Q: The target is the bacterial addiction module toxin RelE.

Target sequence: MAFILILKPGAKKELDKLEYTDRIKAQIVLEIILEDPFSGKKLTGELPNQYSMRTWPFRIVYEIRKQQLIILILRIRHRKDAYR

Starting minibinder: QRRRRRRRRRRRRRIIRFALLRAIDRLEESSVEYTPSDVTSLFKSYISEELGGESIPSFLTDEADPELKELFDESIGVLEALLELLRRRRRRQ

A model of the two together, with the target as the first chain:
């Protein structure tokens, strides 16, 4: 049983504009999420199945679609942009 | 048992990935110039720390878990590429 990871267009743009070292770190965090998607902090409130992985300097927000085995990356926020 | 072995391998991969992130941060922050050997030693020390001092070679052999060995080797490659980038940047200054 294997999830696939898909970046929404906005998240892909965020990833692509990162400086080289930050982009490498973000890609490593995405691999951590893919291997264990439920290890992130489950977000409470309005939207079910959303999780956050906070690994300095990033906060990555993603949705788990368990029935389709999809991890959908919604946002990749750098520390400076985390509140946008 | 099979379930325990699978859980152990998953944990080890997670440890390597977090150790890689930590090593990258250390290289970026440091004003000290690392050699490739220093970088490898640093990375191994981070992995060993997370394992509570267990021997690293015991699970990094191809016989034990070839996918884990591949991840470790790829991680070393990432660190070496970063080291070269930082060296070029410092030589310009």
């Amino acid at each position: 049983m294997a999830f696939i990871l898909i970046l929404k267009p906005g998240a892909k743009k965020e990833l692509d504009k990162l400086e080289y070292t930050d982009r490498i770190k973000a890609q490593i965090v995405l691999e951590i999420i893919l291997e264990d998607p439920f290890s992130g902090k489950k977000l409470t409130g309005e939207l079910p199945n959303q999780y956050s992985m906070r690994t300095w300097p990033f906060r990555i927000v993603y949705e788990i679609r368990k029935q389709q085995l999809i991890i959908l990356i919604l946002r990749i926020r750098h520390r400076k942009d985390a509140y946008r | 048992q099979r379930r325990r072995r699978r859980r152990r391998r998953r944990r080890r991969r997670r440890i390597i990935r977090f150790a890689l992130l930590r090593a990258i941060d250390r290289l970026e922050e440091s004003s000290v110039e690392y050699t490739p050997s220093d970088v490898t030693s640093l990375f191994k020390s981070y992995i060993s720390e997370e394992l509570g001092g267990e021997s690293i070679p015991s699970f990094l052999t191809d016989e034990a878990d070839p996918e884990l060995k591949e991840l470790f080797d790829e991680s070393i490659g990432v660190l070496e590429a970063l080291l070269e980038l930082l060296r070029r940047r410092r030589r310009r200054q």

All structures and verdicts on binding here are computed, and none has been checked by experiment.

What does R10N+R17I+L20M do to the binder?

A: It makes binding much less likely, by the model. In the starting design, the first incumbent, R10 lies against the target's E35 and D36, R17 forms a salt bridge with its E31 and touches its I32, and L20 rests on its I28. The variant cannot be placed reliably. Removing positive charge opposite acidic residues may hurt, but no substitution is isolated.

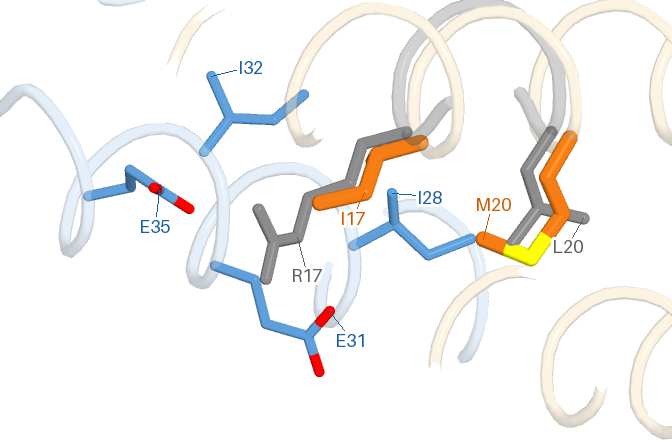
R17I and L20M overlaid on the incumbent's pose near target I28, E31, I32 and E35, with old side chains gray, new ones orange and target residues blue. Only one of the repeated predictions is pictured each time, with dashes for its possible hydrogen bonds; some don't hold up in repeat predictions, and the text doesn't count them.

Q: What about R17K?

A: This variant is predicted to be far less likely to bind. Lysine keeps arginine's contacts, including the salt bridge to target E31, and adds contact with I28 and a bridge to E35. Meanwhile, binder R10 loses touch with E35. These contacts do not readily explain so large a drop.

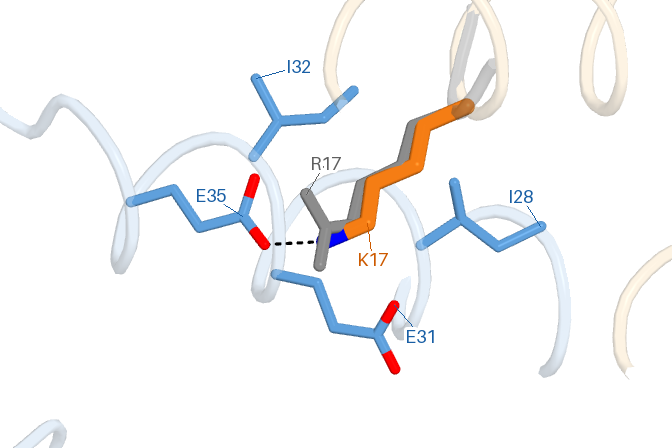
R17K with target I28, E31, I32 and E35.

Q: How does L82N, in the binder's fourth helix, fare?

A: The modelled chance of binding falls sharply. L82 only grazes target T21, yet with asparagine no dependable complex emerges. So faint a contact explains little; the leucine may instead help hold the binder's helices together.

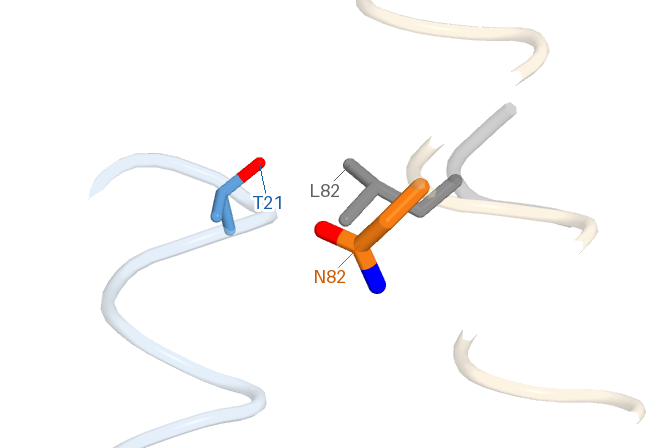
L82N beside target T21.

Q: And E28Q, in the first helix?

A: Binding is less likely, by the model. Binder E28 touches target T21 and pairs with K25, while sitting near the like charge of D22. Glutamine keeps only the T21 contact, which suggests that the salt bridge is worth more than the repulsion costs.

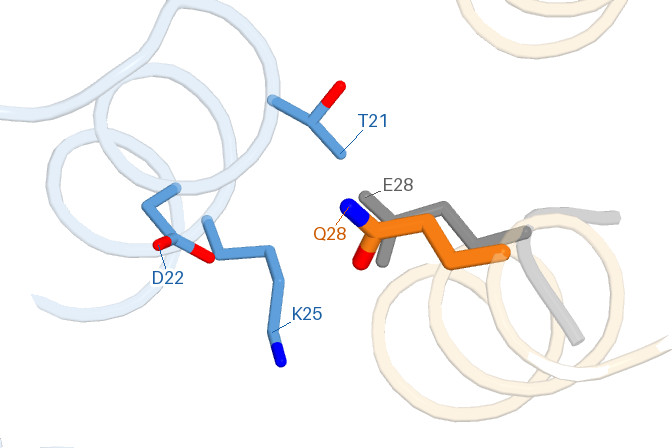
E28Q with target T21, D22 and K25.

Q: What happens with F18A+L21D+E28A?

A: The model finds it much less likely to bind and settles on no trustworthy arrangement. Binder F18 had covered target I32, L21 had nestled against K25, I28 and V29, and E28 had paired with K25. Shrinking the aromatic, putting a charge on a hydrophobic patch and removing a salt bridge could each contribute.

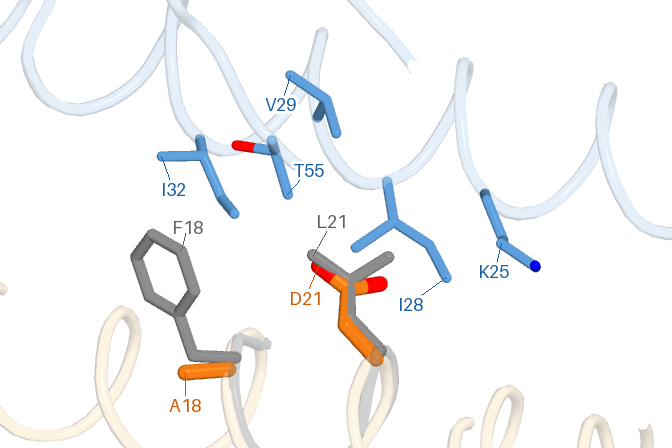
L21D and F18A overlaid on the incumbent's pose, with target K25, I28, V29, I32 and T55.

Q: How about R13Q+L20R+D25E?

A: Its predicted likelihood of binding is far lower, and its position on the target is uncertain. In the incumbent, R13 and D25 make salt bridges to target E35 and K25 respectively, and L20 meets target I28. Glutamine drops a charge, arginine brings one to a nonpolar contact, and glutamate lengthens an acid's reach. Their effects cannot be separated.

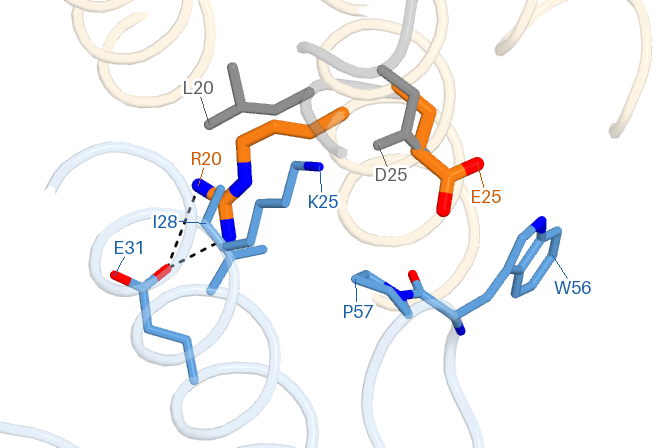
L20R and D25E with target K25, I28, E31, W56 and P57.

Q: What comes of R17M+F18V+I24T?

A: A variant much less likely to bind, according to the model, with no reliable docking. Methionine cannot reproduce R17's salt bridge to target E31. Valine and threonine offer less nonpolar surface where F18 met target I32 and I24 met target K25, so thinner packing is a plausible cause.

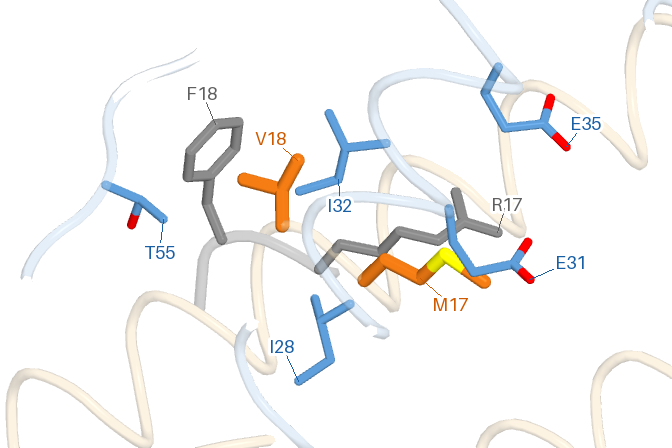
R17M and F18V with target I28, E31, I32, E35 and T55.

Q: What does R14L do?

A: It makes the binder more likely to bind, by the model, and this variant becomes the incumbent. R14 had no stable contact with the target, whereas leucine settles against its I32, E35 and D36. The new side chain probably extends the hydrophobic cover over I32, while also leaning on the carbon portions of the acids.

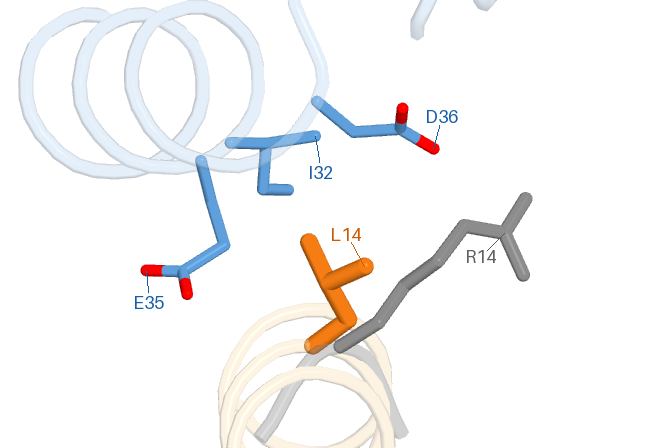
R14L with target I32, E35 and D36.

Q: With L14 in place, what about I24K+E28I+L85G?

A: Binding becomes far less likely in the prediction. The binder adopts a different pose, in which none of these positions keeps steady contact. Before, I24 lay along target K25, E28 engaged T21 and K25, and L85 rested on Y20. Adding a positive charge near K25, removing a negative one and stripping the side chain opposite Y20 may together unseat this end.

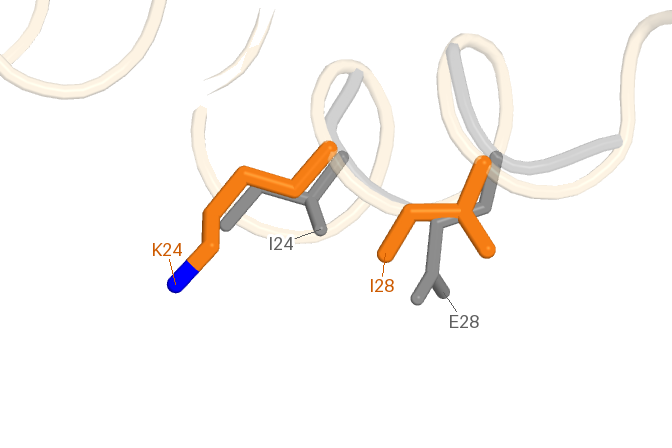
E28I and I24K, with the old binder overlaid on the variant's pose and no target residue near enough to draw.

Q: And E28L?

A: By the model, it is less likely to bind than the incumbent. Leucine still touches target T21 but cannot pair with K25. As with glutamine, escaping the repulsion from target D22 apparently does not repay the lost salt bridge.

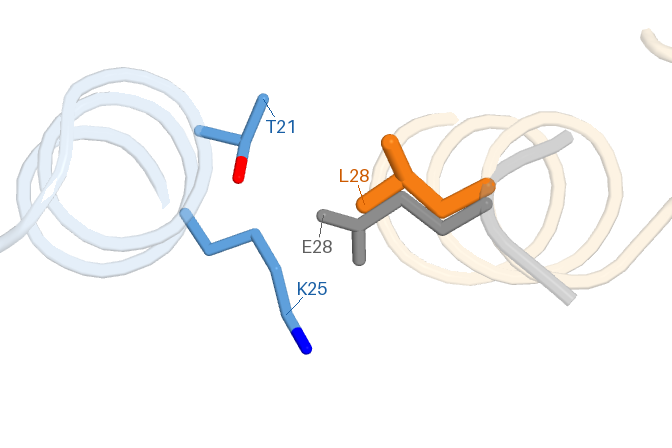
E28L with target T21 and K25.

Q: How does F18N turn out?

A: The computed chance of binding drops steeply. Phenylalanine sat firmly against target I32, which the smaller, polar asparagine hardly reaches. Since nothing else is substituted, this points to a need for nonpolar bulk at binder position 18.

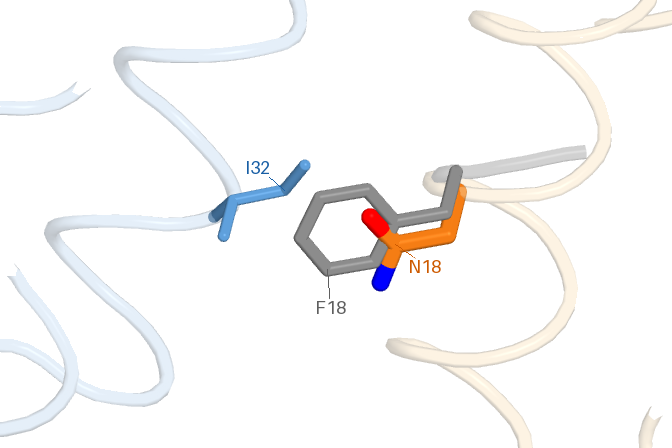
F18N beside target I32.

Q: What about L21I+D25N+L85I?

A: That combination is predicted to be less likely to bind. Binder I21 keeps target I28 and picks up T55, but gives up K25 and V29. N25 makes a hydrogen bond to target K25 in place of a salt bridge, and I85 still meets target Y20. Either the shifted packing or the lost charge could be responsible.

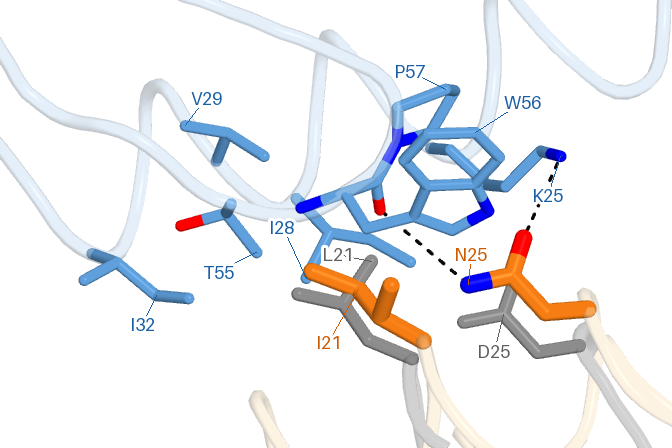
L21I and D25N with target K25, I28, V29, I32, T55, W56 and P57.

Q: What is the effect of E28Y?

A: The model rates binding as much less likely. Tyrosine touches target T21 and hydrogen bonds to it, but the salt bridge with K25 is gone, and binder L85 loses target Y20. The bulky ring may disturb neighbouring packing, which would explain a heavier cost than with glutamine or leucine.

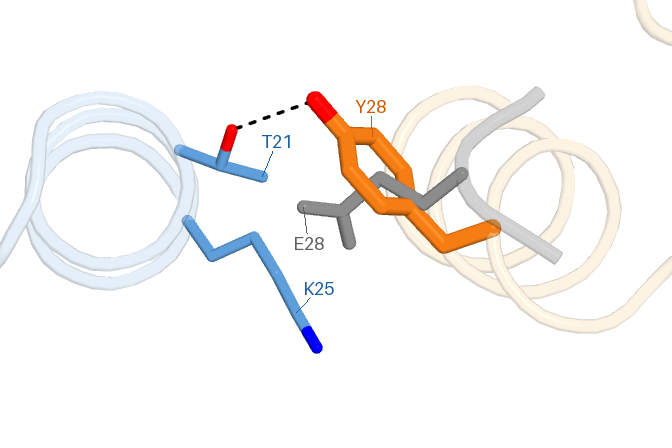
E28Y with target T21 and K25.

Q: And L20E+L21P+L85V?

A: It is far less likely to bind, by the model, and has no credible placement. Binder L20 and L21 had shared target I28, with L21 also reaching K25 and V29, while L85 met Y20. Glutamate suits a nonpolar patch poorly, proline tends to kink a helix, and valine has less reach, though their separate costs are unknown.

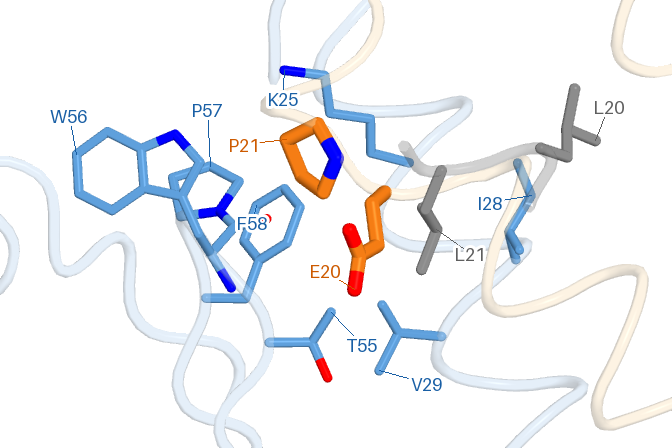
L21P and L20E overlaid on the incumbent's pose, with target K25, I28, V29, T55, W56, P57 and F58.

Q: What does A23V change?

A: The variant is about as likely to bind as before, by the model, so the incumbent stays. Neither alanine nor valine holds a contact with the target. Binder L21 loses its contact with target V29, at no evident cost.

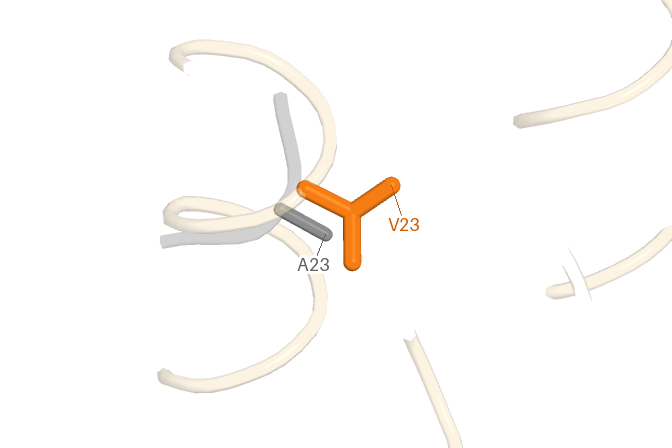
A23V, with no target residue near enough to draw.

Q: How does R13N+R17M+I24K do?

A: Its prospects of binding are much poorer in the model, which cannot position it with confidence. The arginines that bridged to target E35 and E31 become neutral, and a lysine replaces the isoleucine beside target K25. Lost attraction combined with new repulsion is a reasonable guess.

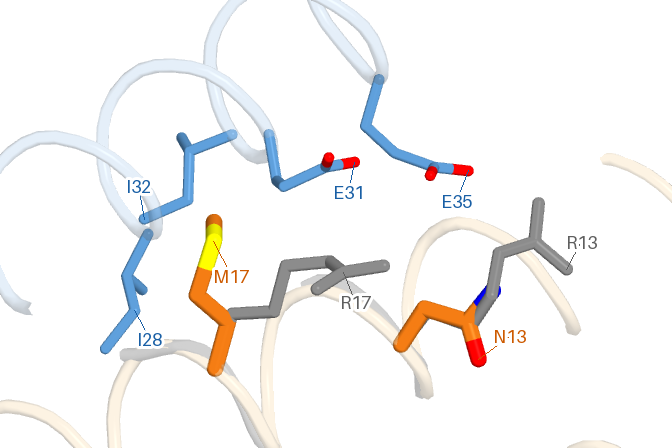
R17M and R13N overlaid on the incumbent's pose, with target I28, E31, I32 and E35.

Q: What about R13L+L21E+L85K?

A: Predicted binding is far less likely, and the pose is unresolved. Leucine cannot keep R13's salt bridge to target E35, while charges replace the leucines that met target I28 and V29 in one case and Y20 in the other. Each seems a poor chemical match, but none is tested alone.

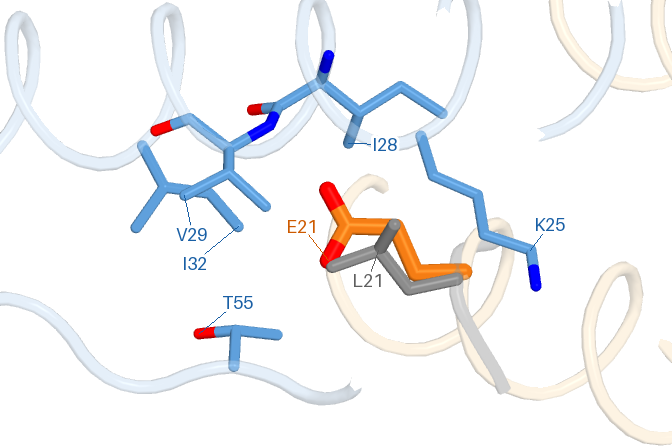
L21E overlaid on the incumbent's pose, with target K25, I28, V29, I32 and T55.

Q: And R17A?

A: With alanine, the binder is less likely to bind, by the model. It still touches target I32 but loses both the packing and the salt bridge with E31. The missing bulk could matter as much as the missing charge, particularly as keeping the charge with lysine did not protect the starting design.

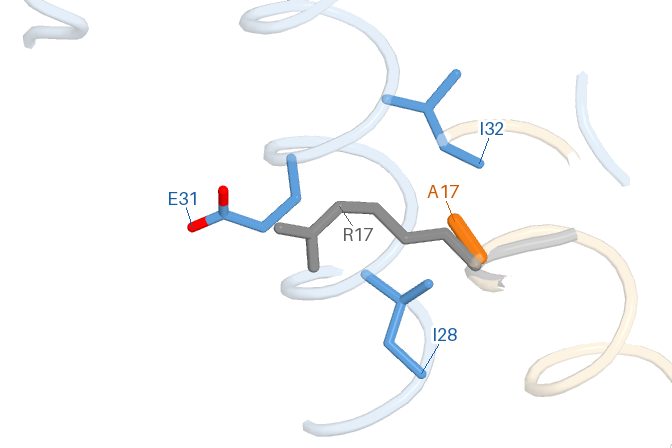
R17A with target I28, E31 and I32.

Q: What happens with R13K+R17L+L85Y?

A: The model finds this variant more likely to bind, and it becomes the incumbent. K13 preserves the contact and salt bridge with target E35. L17 gives up the bridge to target E31, but still lies against E31 and I32 and now reaches I28. Y85 takes over the contact with target Y20, which binder L82 now joins. Fuller nonpolar packing at both sites may explain the gain, though no single substitution can be credited.

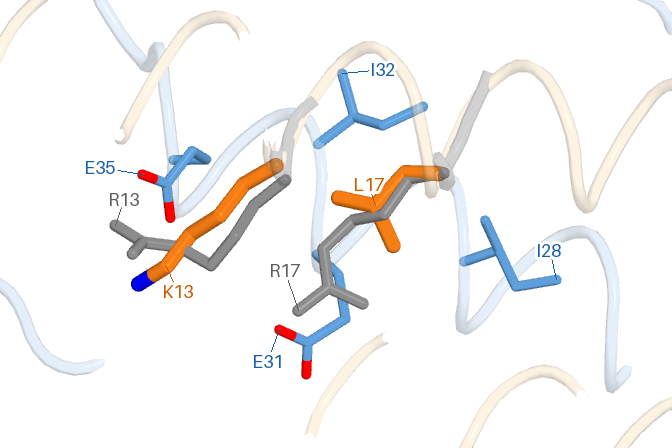
R17L and R13K with target I28, E31, I32 and E35.

Q: Which design is best overall?

A: That incumbent, which carries R13K+R14L+R17L+L85Y. It is predicted to be much more likely to bind than the starting design, with a confidently modelled interface.

Final sequence: QRRRRRRRRRRRKLIILFALLRAIDRLEESSVEYTPSDVTSLFKSYISEELGGESIPSFLTDEADPELKELFDESIGVLEALLEYLRRRRRRQ

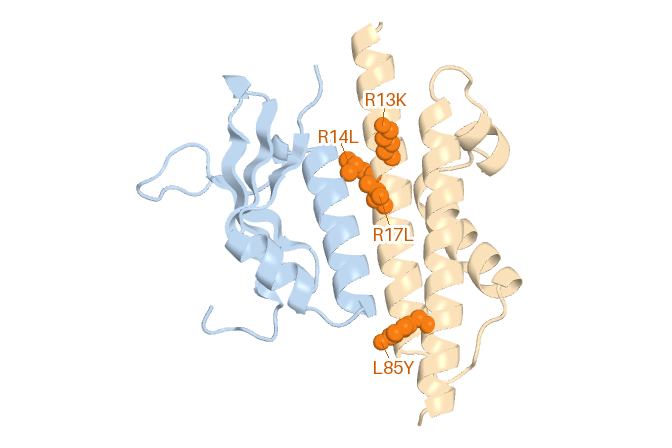
The whole final complex, with the target pale blue, the binder pale orange and side chains that differ from the start as orange spheres.

Q: What does this target want from a binder?

A: The predictions favor a helix with a nonpolar middle and matching charges toward either end. Binder L14, L17, F18, L20 and L21 cover the patch around target I28 and I32. Single substitutions support leucine at 14 and a large hydrophobic residue at 18, while the case for the other leucines comes from combined changes. Position 17 can do without its salt bridge, at least as leucine alongside K13 and Y85, but lysine and alanine both fare worse than arginine.

At one end, binder R10 and K13 supply positive charge to target D36 and E35. At the other, binder D25 and E28 pair with target K25, while I24 lies alongside it. The acid at 28 is preferred to every replacement tried alone, despite nearby target D22. From the fourth helix, L82 and Y85 offer nonpolar and aromatic surface to target Y20.

The predictions argue against asparagine at binder positions 18 or 82 and against neutral residues at 28, especially a bulky tyrosine. Less certainly, since those changes come in groups, they also discourage charges at 20, 21, 24 or 85, proline within the contacting helix, and loss of the positive charge at 13.